A proline, followed at once by a second, stiffens a loop on the Ig-like V-type domain of mouse Selection and upkeep of intraepithelial T-cells protein 11. This loop and the neighbouring strands form the site approached by an antibody Fv. All structures and effects on binding described here are computer predictions, not measurements.

The target sequence is: LDIQINTQIPDTEEGVLVECTAESLFPPAEMTWRDSKGNIIPPSSTFDSQDRAGLLCLKSTILLKNRTEGPITCSIYNKTTNQEKRRSII

The starting antibody is: VH: EVQLQQSGAELVRAGSSVKMSCKASGYTFIVYPMNWVKQRPGQGLEWIGYINPYYDETKYNEKFKGKTTLTVDKSSSTAYMQLRSLTSEDSAVYFCARGSLTLVSSYFAYWGQGTTLTVSS VL: DIQMTQTTSSLSASLGDRVTISCRASQDIENRLNWYQQKPDGTVSLLIYYANVLESGVPSRFSGSGSGTDYSLTISNLEQEDIATYFCQQTLSLPYTFGGGTKLEIK

Co-folded model of the target and the binder:
């Protein structure tokens, strides 16, 4: 239900890693990052798993090499129901 | 509305190189990885590799390392695949296919029409 | 590399039939299994991803099932336009690999 966003500055790379995590999602669900202008920021890595009840855990990490010009938003979208949930971070 | 338009059929001599293209439209090109797939006549499909234009990252099937080079031209929204040191084993139809944003559990929702390559001796 | 096996290379069926195409992975692929349709003209399209999720615009007579190493594509009420070769694909790990395909023909 809750979207969690964590940031990390990697020692070996320039930039900031930002990870979005969501659990207990009804499949199918997709996780997408967008900048303040609405442009998709593609992930540098992703993770998914499914528990015994069929619920998804999704993670999507982006690498931001340049400072952003506003908030970035992680969205969870279900293609079957057209429902979307969002959380933003500055 | 998403379209992947591939370059035309090629007939080339063994030992030479060829570069084929895949022009994308209807979406923001750099957002999605572009995959390449080989299909020999009467055969199944082999994944060659992908290029992720946003991170300038390529991943190759080990079988195609040294044979192939994947590149993009971001300004023209075009992906390219170069095959070198051609042999008859390279005669095939080659597809480009747009990957998903999930790098694990990817799926190819949009495919080009294919480029037929015939290598003559 | 994960090997994907479609033991049935060709299959004949009648219009209106229910057809099941099997795909087996050499190891547990955790539902990272896609199905593609290649029409006789060579056109390839996605039918199903994540083992059982139907791609937008694909007729509901197509369905996917299975888990672990064993997966199936089912076509109910077979139609003339379903003449095609069907490929499974695993995307659990690189390199992504495809099954050998199952060619479906109408009697």

Numbering runs sequentially along each chain. Antibody residues are marked heavy or light, and all others belong to the target. Initially, heavy Tyr54 and Tyr55 of CDR-H2 lie against the target loop around Pro42, the heavy CDR-H3 backbone hydrogen-bonds to Thr46, and light Arg32 forms a salt bridge with Asp48. Each design is made from, and compared with, the best so far, called the parent sequence.

The first design changes heavy tyrosine 54 to methionine and light valine 53 to phenylalanine. Predicted affinity decreases sharply. The tyrosine rests on Ile41 and Pro42 in the parent, and the valine grazes Pro28. The variant has no reliable pose, so its contacts cannot explain the loss.

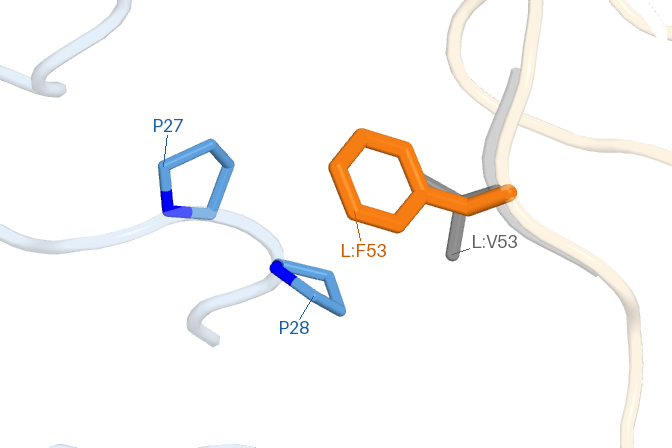
Light valine 53 to phenylalanine, overlaid on the parent pose near Pro27 and Pro28, with the old side chain gray, the new orange and the target blue. Only one of the repeated predictions is pictured each time, with dashes for its possible hydrogen bonds; the text follows the consensus of the predictions, so the two can differ.

Changing heavy asparagine 52 to leucine and light valine 53 to leucine is predicted to boost binding. In CDR-L2, the longer light Leu53 settles against Pro28, a plausible hydrophobic gain. Heavy Leu52 only brushes Pro43 and Ser44, while light Arg32 gains a hydrogen bond to Gln50. The two changes cannot be credited separately, and both enter the parent sequence.

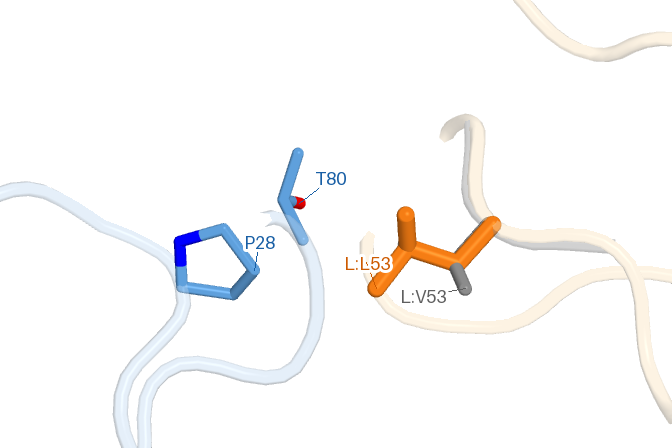
Light valine 53 to leucine, overlaid in the new pose near Pro28 and Thr80.

With heavy isoleucine 30 changed to threonine and heavy leucine 101 to phenylalanine, the antibody is predicted to bind much more weakly. Heavy position 30 stays marginal, and the new ring reaches Thr32 as well as Ile40. However, light Arg32 loses its bond to Gln50, and light Glu30 approaches the like-charged Asp48, which may outweigh the added packing.

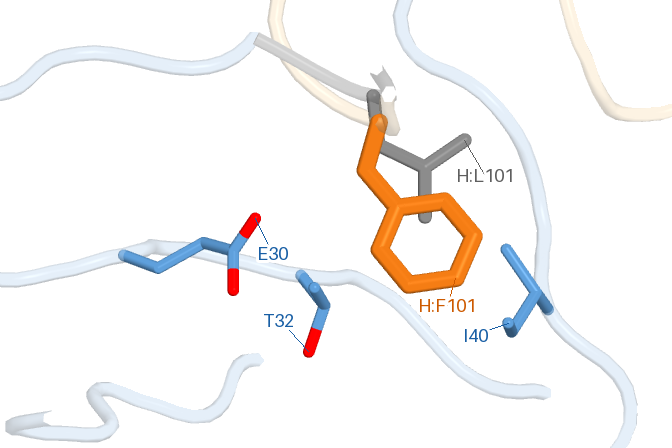
Heavy leucine 101 to phenylalanine, beside Glu30, Thr32 and Ile40.

Next, heavy tyrosine 54 goes to serine and heavy serine 105 to valine. The pair is predicted to be severely damaging. It removes the ring covering Pro42 and the hydroxyl bonded to Asp48. Either loss could matter, but no dependable pose emerges to distinguish them.

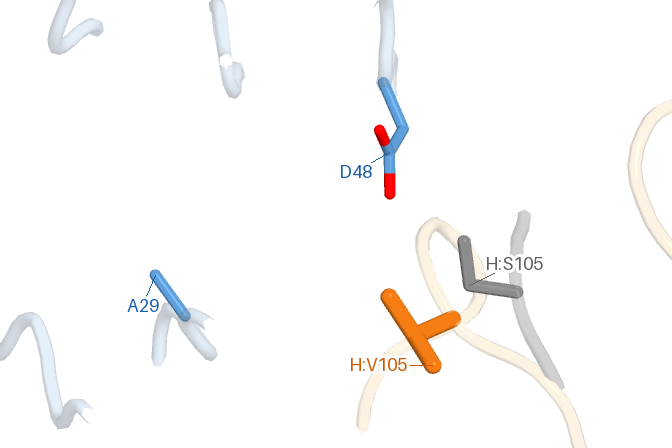
Heavy serine 105 to valine, overlaid on the parent pose near Ala29 and Asp48.

When heavy leucine 103 changes to isoleucine and light glutamate 30 to glycine, predicted affinity increases. The pose shifts: heavy residue 103 leaves Ser45 to lie against Met31, Thr46 and Asp48, and its backbone hydrogen bond moves from Thr46 to target Glu30. Heavy Val104 and Ser105 now bond to that glutamate too. Light Gly30 gives up contact with Gln50, but removing an acid near Asp48 may relieve repulsion. Both changes are carried forward.

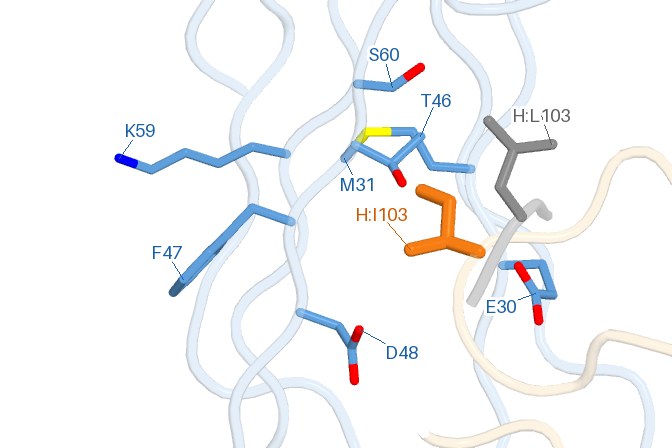
Heavy leucine 103 to isoleucine, overlaid in the new pose near Glu30, Met31, Thr46 and Asp48.

Changing heavy tyrosine 54 to phenylalanine and heavy isoleucine 103 to threonine is predicted to diminish binding. The phenylalanine still covers Ile41 and Pro42. The smaller, more polar threonine keeps Met31 and Thr46 but loses Asp48, and the backbone bonds from heavy residues 103 and 104 to Glu30 disappear, suggesting a loosened CDR-H3.

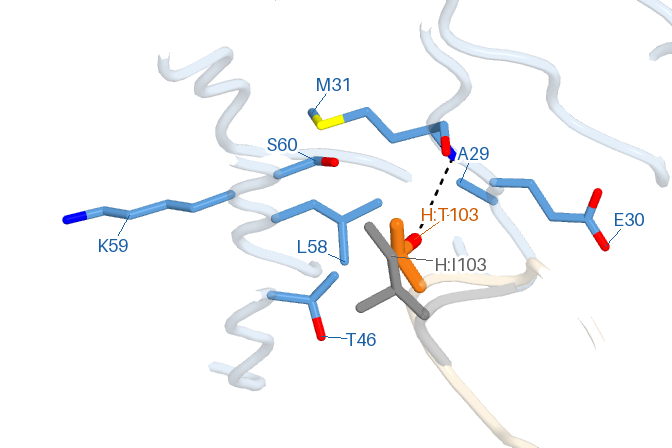
Heavy isoleucine 103 to threonine, near Glu30, Met31 and Thr46.

Heavy tyrosine 54 to histidine, together with heavy isoleucine 103 to leucine, lowers predicted affinity greatly. The smaller ring retains Pro42 but not Ile41. Heavy CDR-H3 slides back toward its earlier position, with the leucine against Ser45 and its backbone bonded to Thr46. Either change could drive the shift.

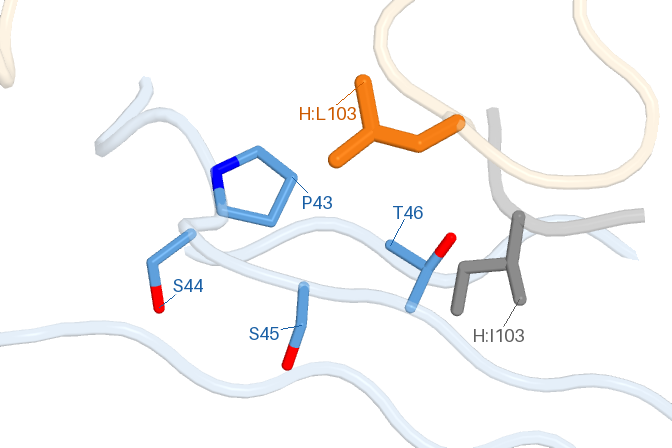
Heavy isoleucine 103 to leucine, overlaid in the new pose along Pro43 to Thr46.

A design with heavy leucine 52 changed to alanine and light tyrosine 49 to tryptophan is predicted to bind more weakly. Faint contacts vanish, with Pro43 for the heavy residue and Lys79 for the light framework residue, and heavy Leu101 leaves Pro42. The effect may be indirect, through support of neighbouring loops.

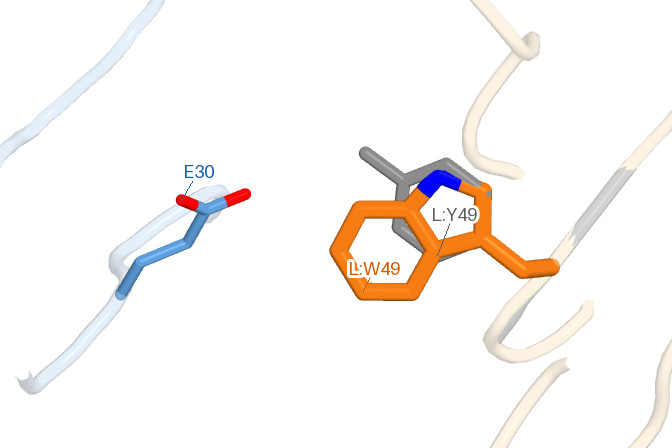
Light tyrosine 49 to tryptophan, overlaid in the new pose near target Glu30.

Changing heavy valine 104 to threonine and heavy serine 105 to asparagine is predicted to be tolerated, without gain. The threonine, shaped like valine, keeps the backbone bond to Glu30, adds a side-chain bond to it and reaches Leu56. The asparagine forfeits the serine's bonds to Glu30. These effects may cancel, and the parent sequence stands.

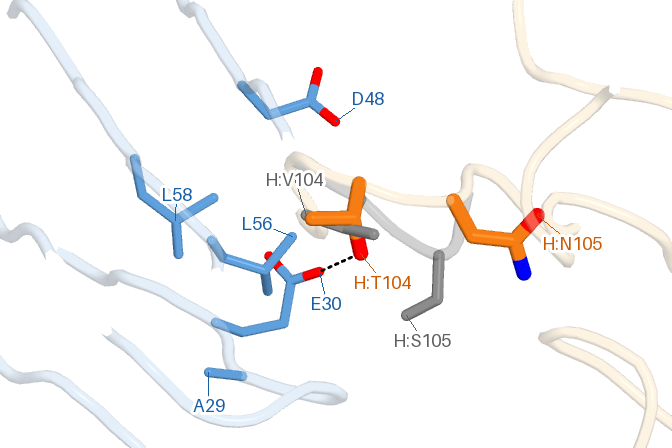
Heavy valine 104 to threonine and serine 105 to asparagine, near Glu30, Asp48 and Leu56.

With heavy tyrosine 55 to methionine and heavy isoleucine 103 to valine, predicted affinity falls steeply. The tyrosine lies across Pro42, Pro43 and Ser44 and bonds to the Pro42 backbone, whereas methionine, lacking ring and hydroxyl, merely skims Ser44 to Thr46. In the shifted pose, the valine's backbone bonds to Asp48 instead of Glu30, so both heavy loops are disturbed.

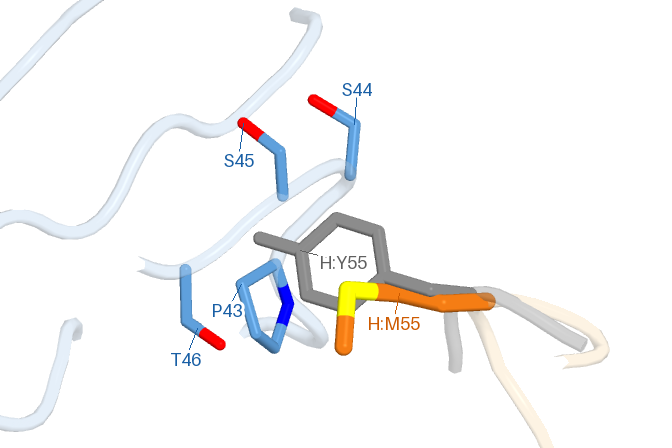
Heavy tyrosine 55 to methionine, overlaid in the new pose along Pro43 to Thr46.

Heavy isoleucine 103 to valine, now paired with heavy valine 104 to aspartate, is predicted to be highly damaging. Heavy Val103 moves to Ser45 and Thr46, the aspartate hardly reaches Thr46, and neither bonds to Glu30. A carboxylate probably fits poorly between the acidic Glu30 and Asp48, although the shortened neighbour may contribute.

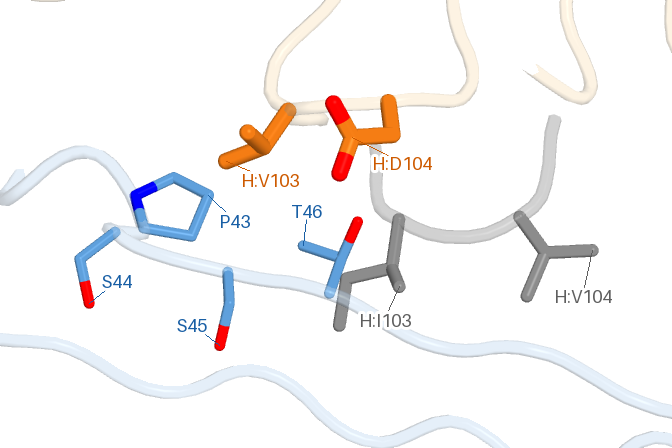
Heavy isoleucine 103 to valine and valine 104 to aspartate, overlaid in the new pose along Pro43 to Thr46.

Changing heavy serine 105 to arginine and light tyrosine 50 to phenylalanine decreases predicted affinity. The arginine forms a salt bridge with Asp48, but the bonds from heavy residues 103 and 105 to Glu30 are lost. In CDR-L2, the phenylalanine leaves Pro28 and only grazes Gln50 and Leu56. The new charge pair apparently cannot repay these losses.

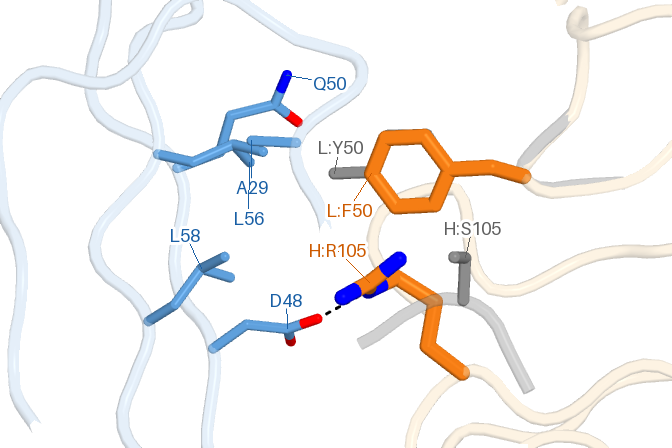
Heavy serine 105 to arginine and light tyrosine 50 to phenylalanine, overlaid in the new pose near Asp48, Gln50 and Leu56.

Heavy serine 105 to histidine with light glycine 30 to serine is predicted to diminish binding. Light position 30 makes no lasting contact either way. The histidine loses the serine's hydrogen bonds to target Glu30, and light Tyr50 leaves Pro28, suggesting that a ring is too bulky here.

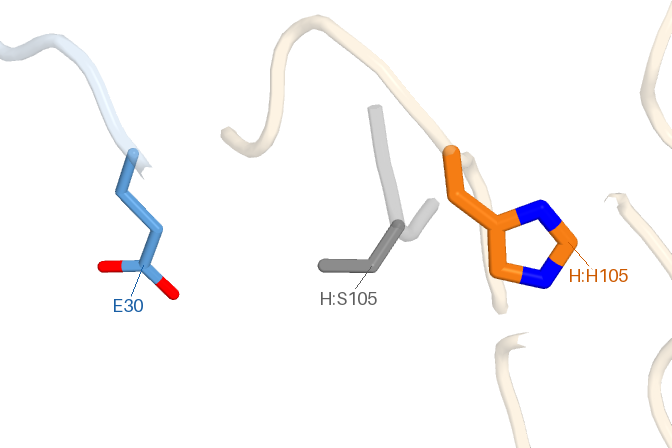
Heavy serine 105 to histidine, beside target Glu30.

After heavy tyrosine 54 changes to tryptophan and heavy tyrosine 107 to arginine, the antibody is predicted to bind more tightly. The broad indole covers Ile41 and Pro42, the tyrosine's partners, perhaps burying more of their nonpolar surface. Heavy Val31 gains Ile40, and heavy Val104 gains Leu56. Heavy position 107 has no stable contact before or after, though a positive charge could suit this acidic site. Both join the parent sequence.

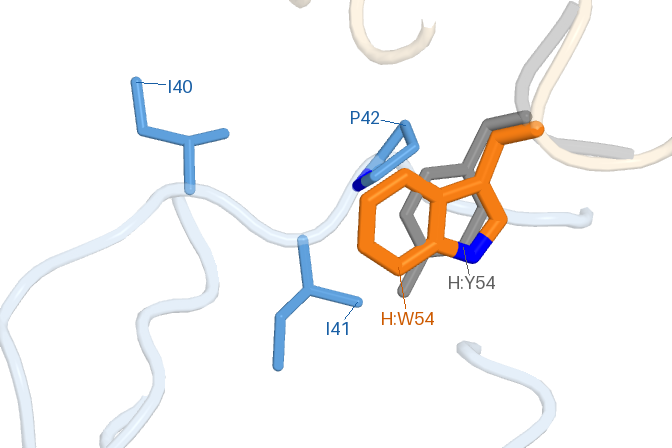
Heavy tyrosine 54 to tryptophan, beside Ile40, Ile41 and Pro42.

Heavy threonine 102 to serine with heavy isoleucine 103 to leucine leaves predicted affinity essentially unchanged. The serine still rests on Glu30. The leucine keeps the backbone bond to Glu30 and the packing against Thr46 and Leu58, trading Asp48 for Met31. Leucine can therefore fit this pose, but the parent sequence is retained.

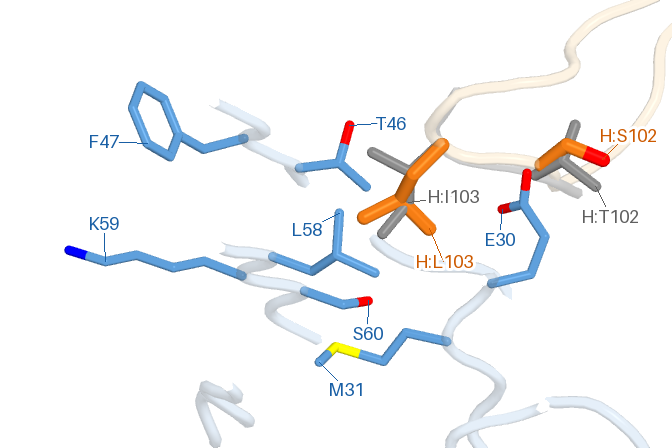
Heavy threonine 102 to serine and isoleucine 103 to leucine, near Glu30, Met31, Thr46 and Leu58.

Combining heavy tryptophan 54 to tyrosine with heavy isoleucine 103 to leucine is predicted to weaken binding. The leucine again holds Glu30, Thr46 and Leu58, but the tyrosine covers only Pro42, and heavy Val31 loses Ile40. Since the preceding design tolerates this leucine, the smaller ring is the likelier cause.

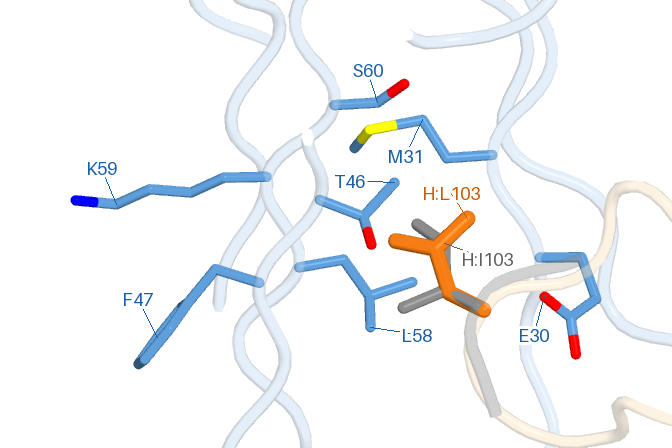
Heavy isoleucine 103 to leucine, near Glu30, Thr46 and Leu58.

Light arginine 32 to tyrosine and light tyrosine 50 to isoleucine together cause a large drop in predicted affinity. The neutral tyrosine touches Asp48 but replaces neither the salt bridge nor the hydrogen bond to Gln50, and the isoleucine loses Pro28. The pose shifts and heavy Ile103 releases Glu30, suggesting that the light chain helps position the heavy loops.

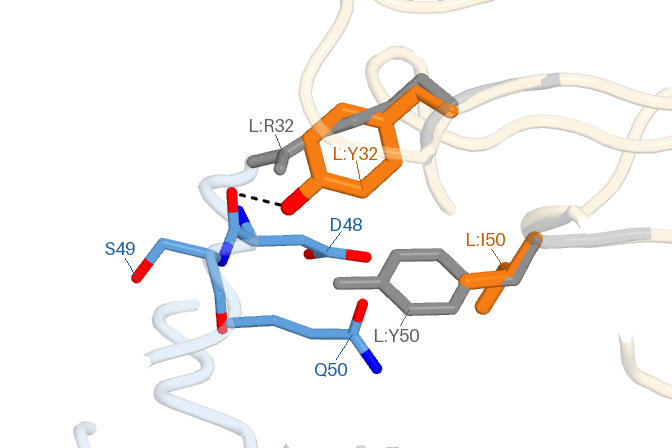
Light arginine 32 to tyrosine and tyrosine 50 to isoleucine, overlaid in the new pose near Asp48, Ser49 and Gln50.

Changing heavy tyrosine 55 to asparagine and light leucine 53 to glutamine is predicted to diminish binding severely. The short asparagine loses the tyrosine's packing and its bonds to the backbone of Pro42, Ser44 and Leu63. Heavy residues 103 to 105 also lose their backbone bonds to Glu30. Light Gln53 rests on Pro28 and heavy Arg107 pairs with Glu30, apparently too little compensation.

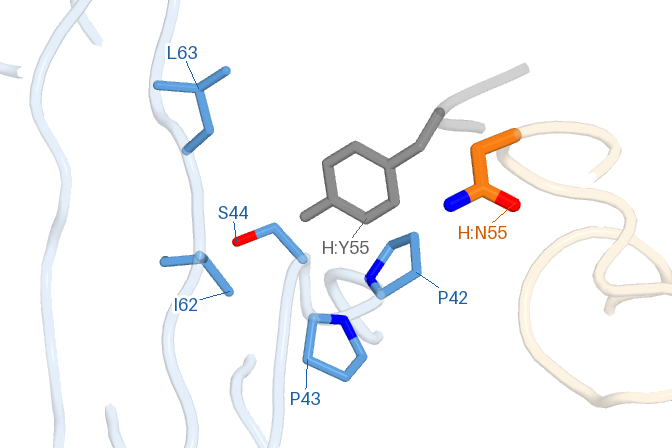
Heavy tyrosine 55 to asparagine, near Pro42, Pro43, Ser44 and Leu63.

The best design carries heavy Leu52, Trp54, Ile103 and Arg107 with light Gly30 and Leu53. It is predicted to bind far more tightly than the starting antibody, with a confidently modelled interface.

Its sequence is: VH: EVQLQQSGAELVRAGSSVKMSCKASGYTFIVYPMNWVKQRPGQGLEWIGYILPWYDETKYNEKFKGKTTLTVDKSSSTAYMQLRSLTSEDSAVYFCARGSLTIVSSRFAYWGQGTTLTVSS VL: DIQMTQTTSSLSASLGDRVTISCRASQDIGNRLNWYQQKPDGTVSLLIYYANLLESGVPSRFSGSGSGTDYSLTISNLEQEDIATYFCQQTLSLPYTFGGGTKLEIK

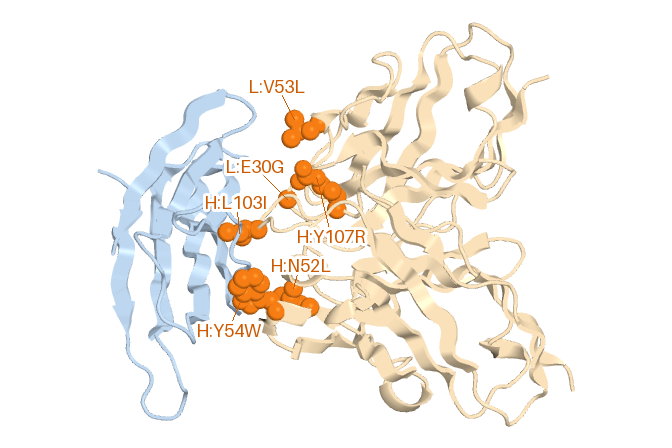
The final complex, with the target pale blue, the antibody pale orange and side chains differing from the start as orange spheres.

Against this target, the predictions favor aromatic cover for the proline loop: tryptophan at heavy 54 over Ile41 and Pro42, and tyrosine at heavy 55, whose hydroxyl can reach the target backbone. They favor a heavy CDR-H3 whose backbone bonds to Glu30, with isoleucine or, in some settings, leucine at 103 against Thr46 and Leu58, a compact uncharged residue at 104, and serine at 105. On the light chain, they favor Arg32 facing Asp48 and Gln50, with Tyr50 and Leu53 near Pro28. Because all changes come in pairs, these individual preferences remain inferences. The predictions disfavor smaller or nonaromatic residues at heavy 54 and 55, bulk at heavy 105, acids near target Glu30 and Asp48, and new contacts gained at the cost of the backbone bonds to Glu30.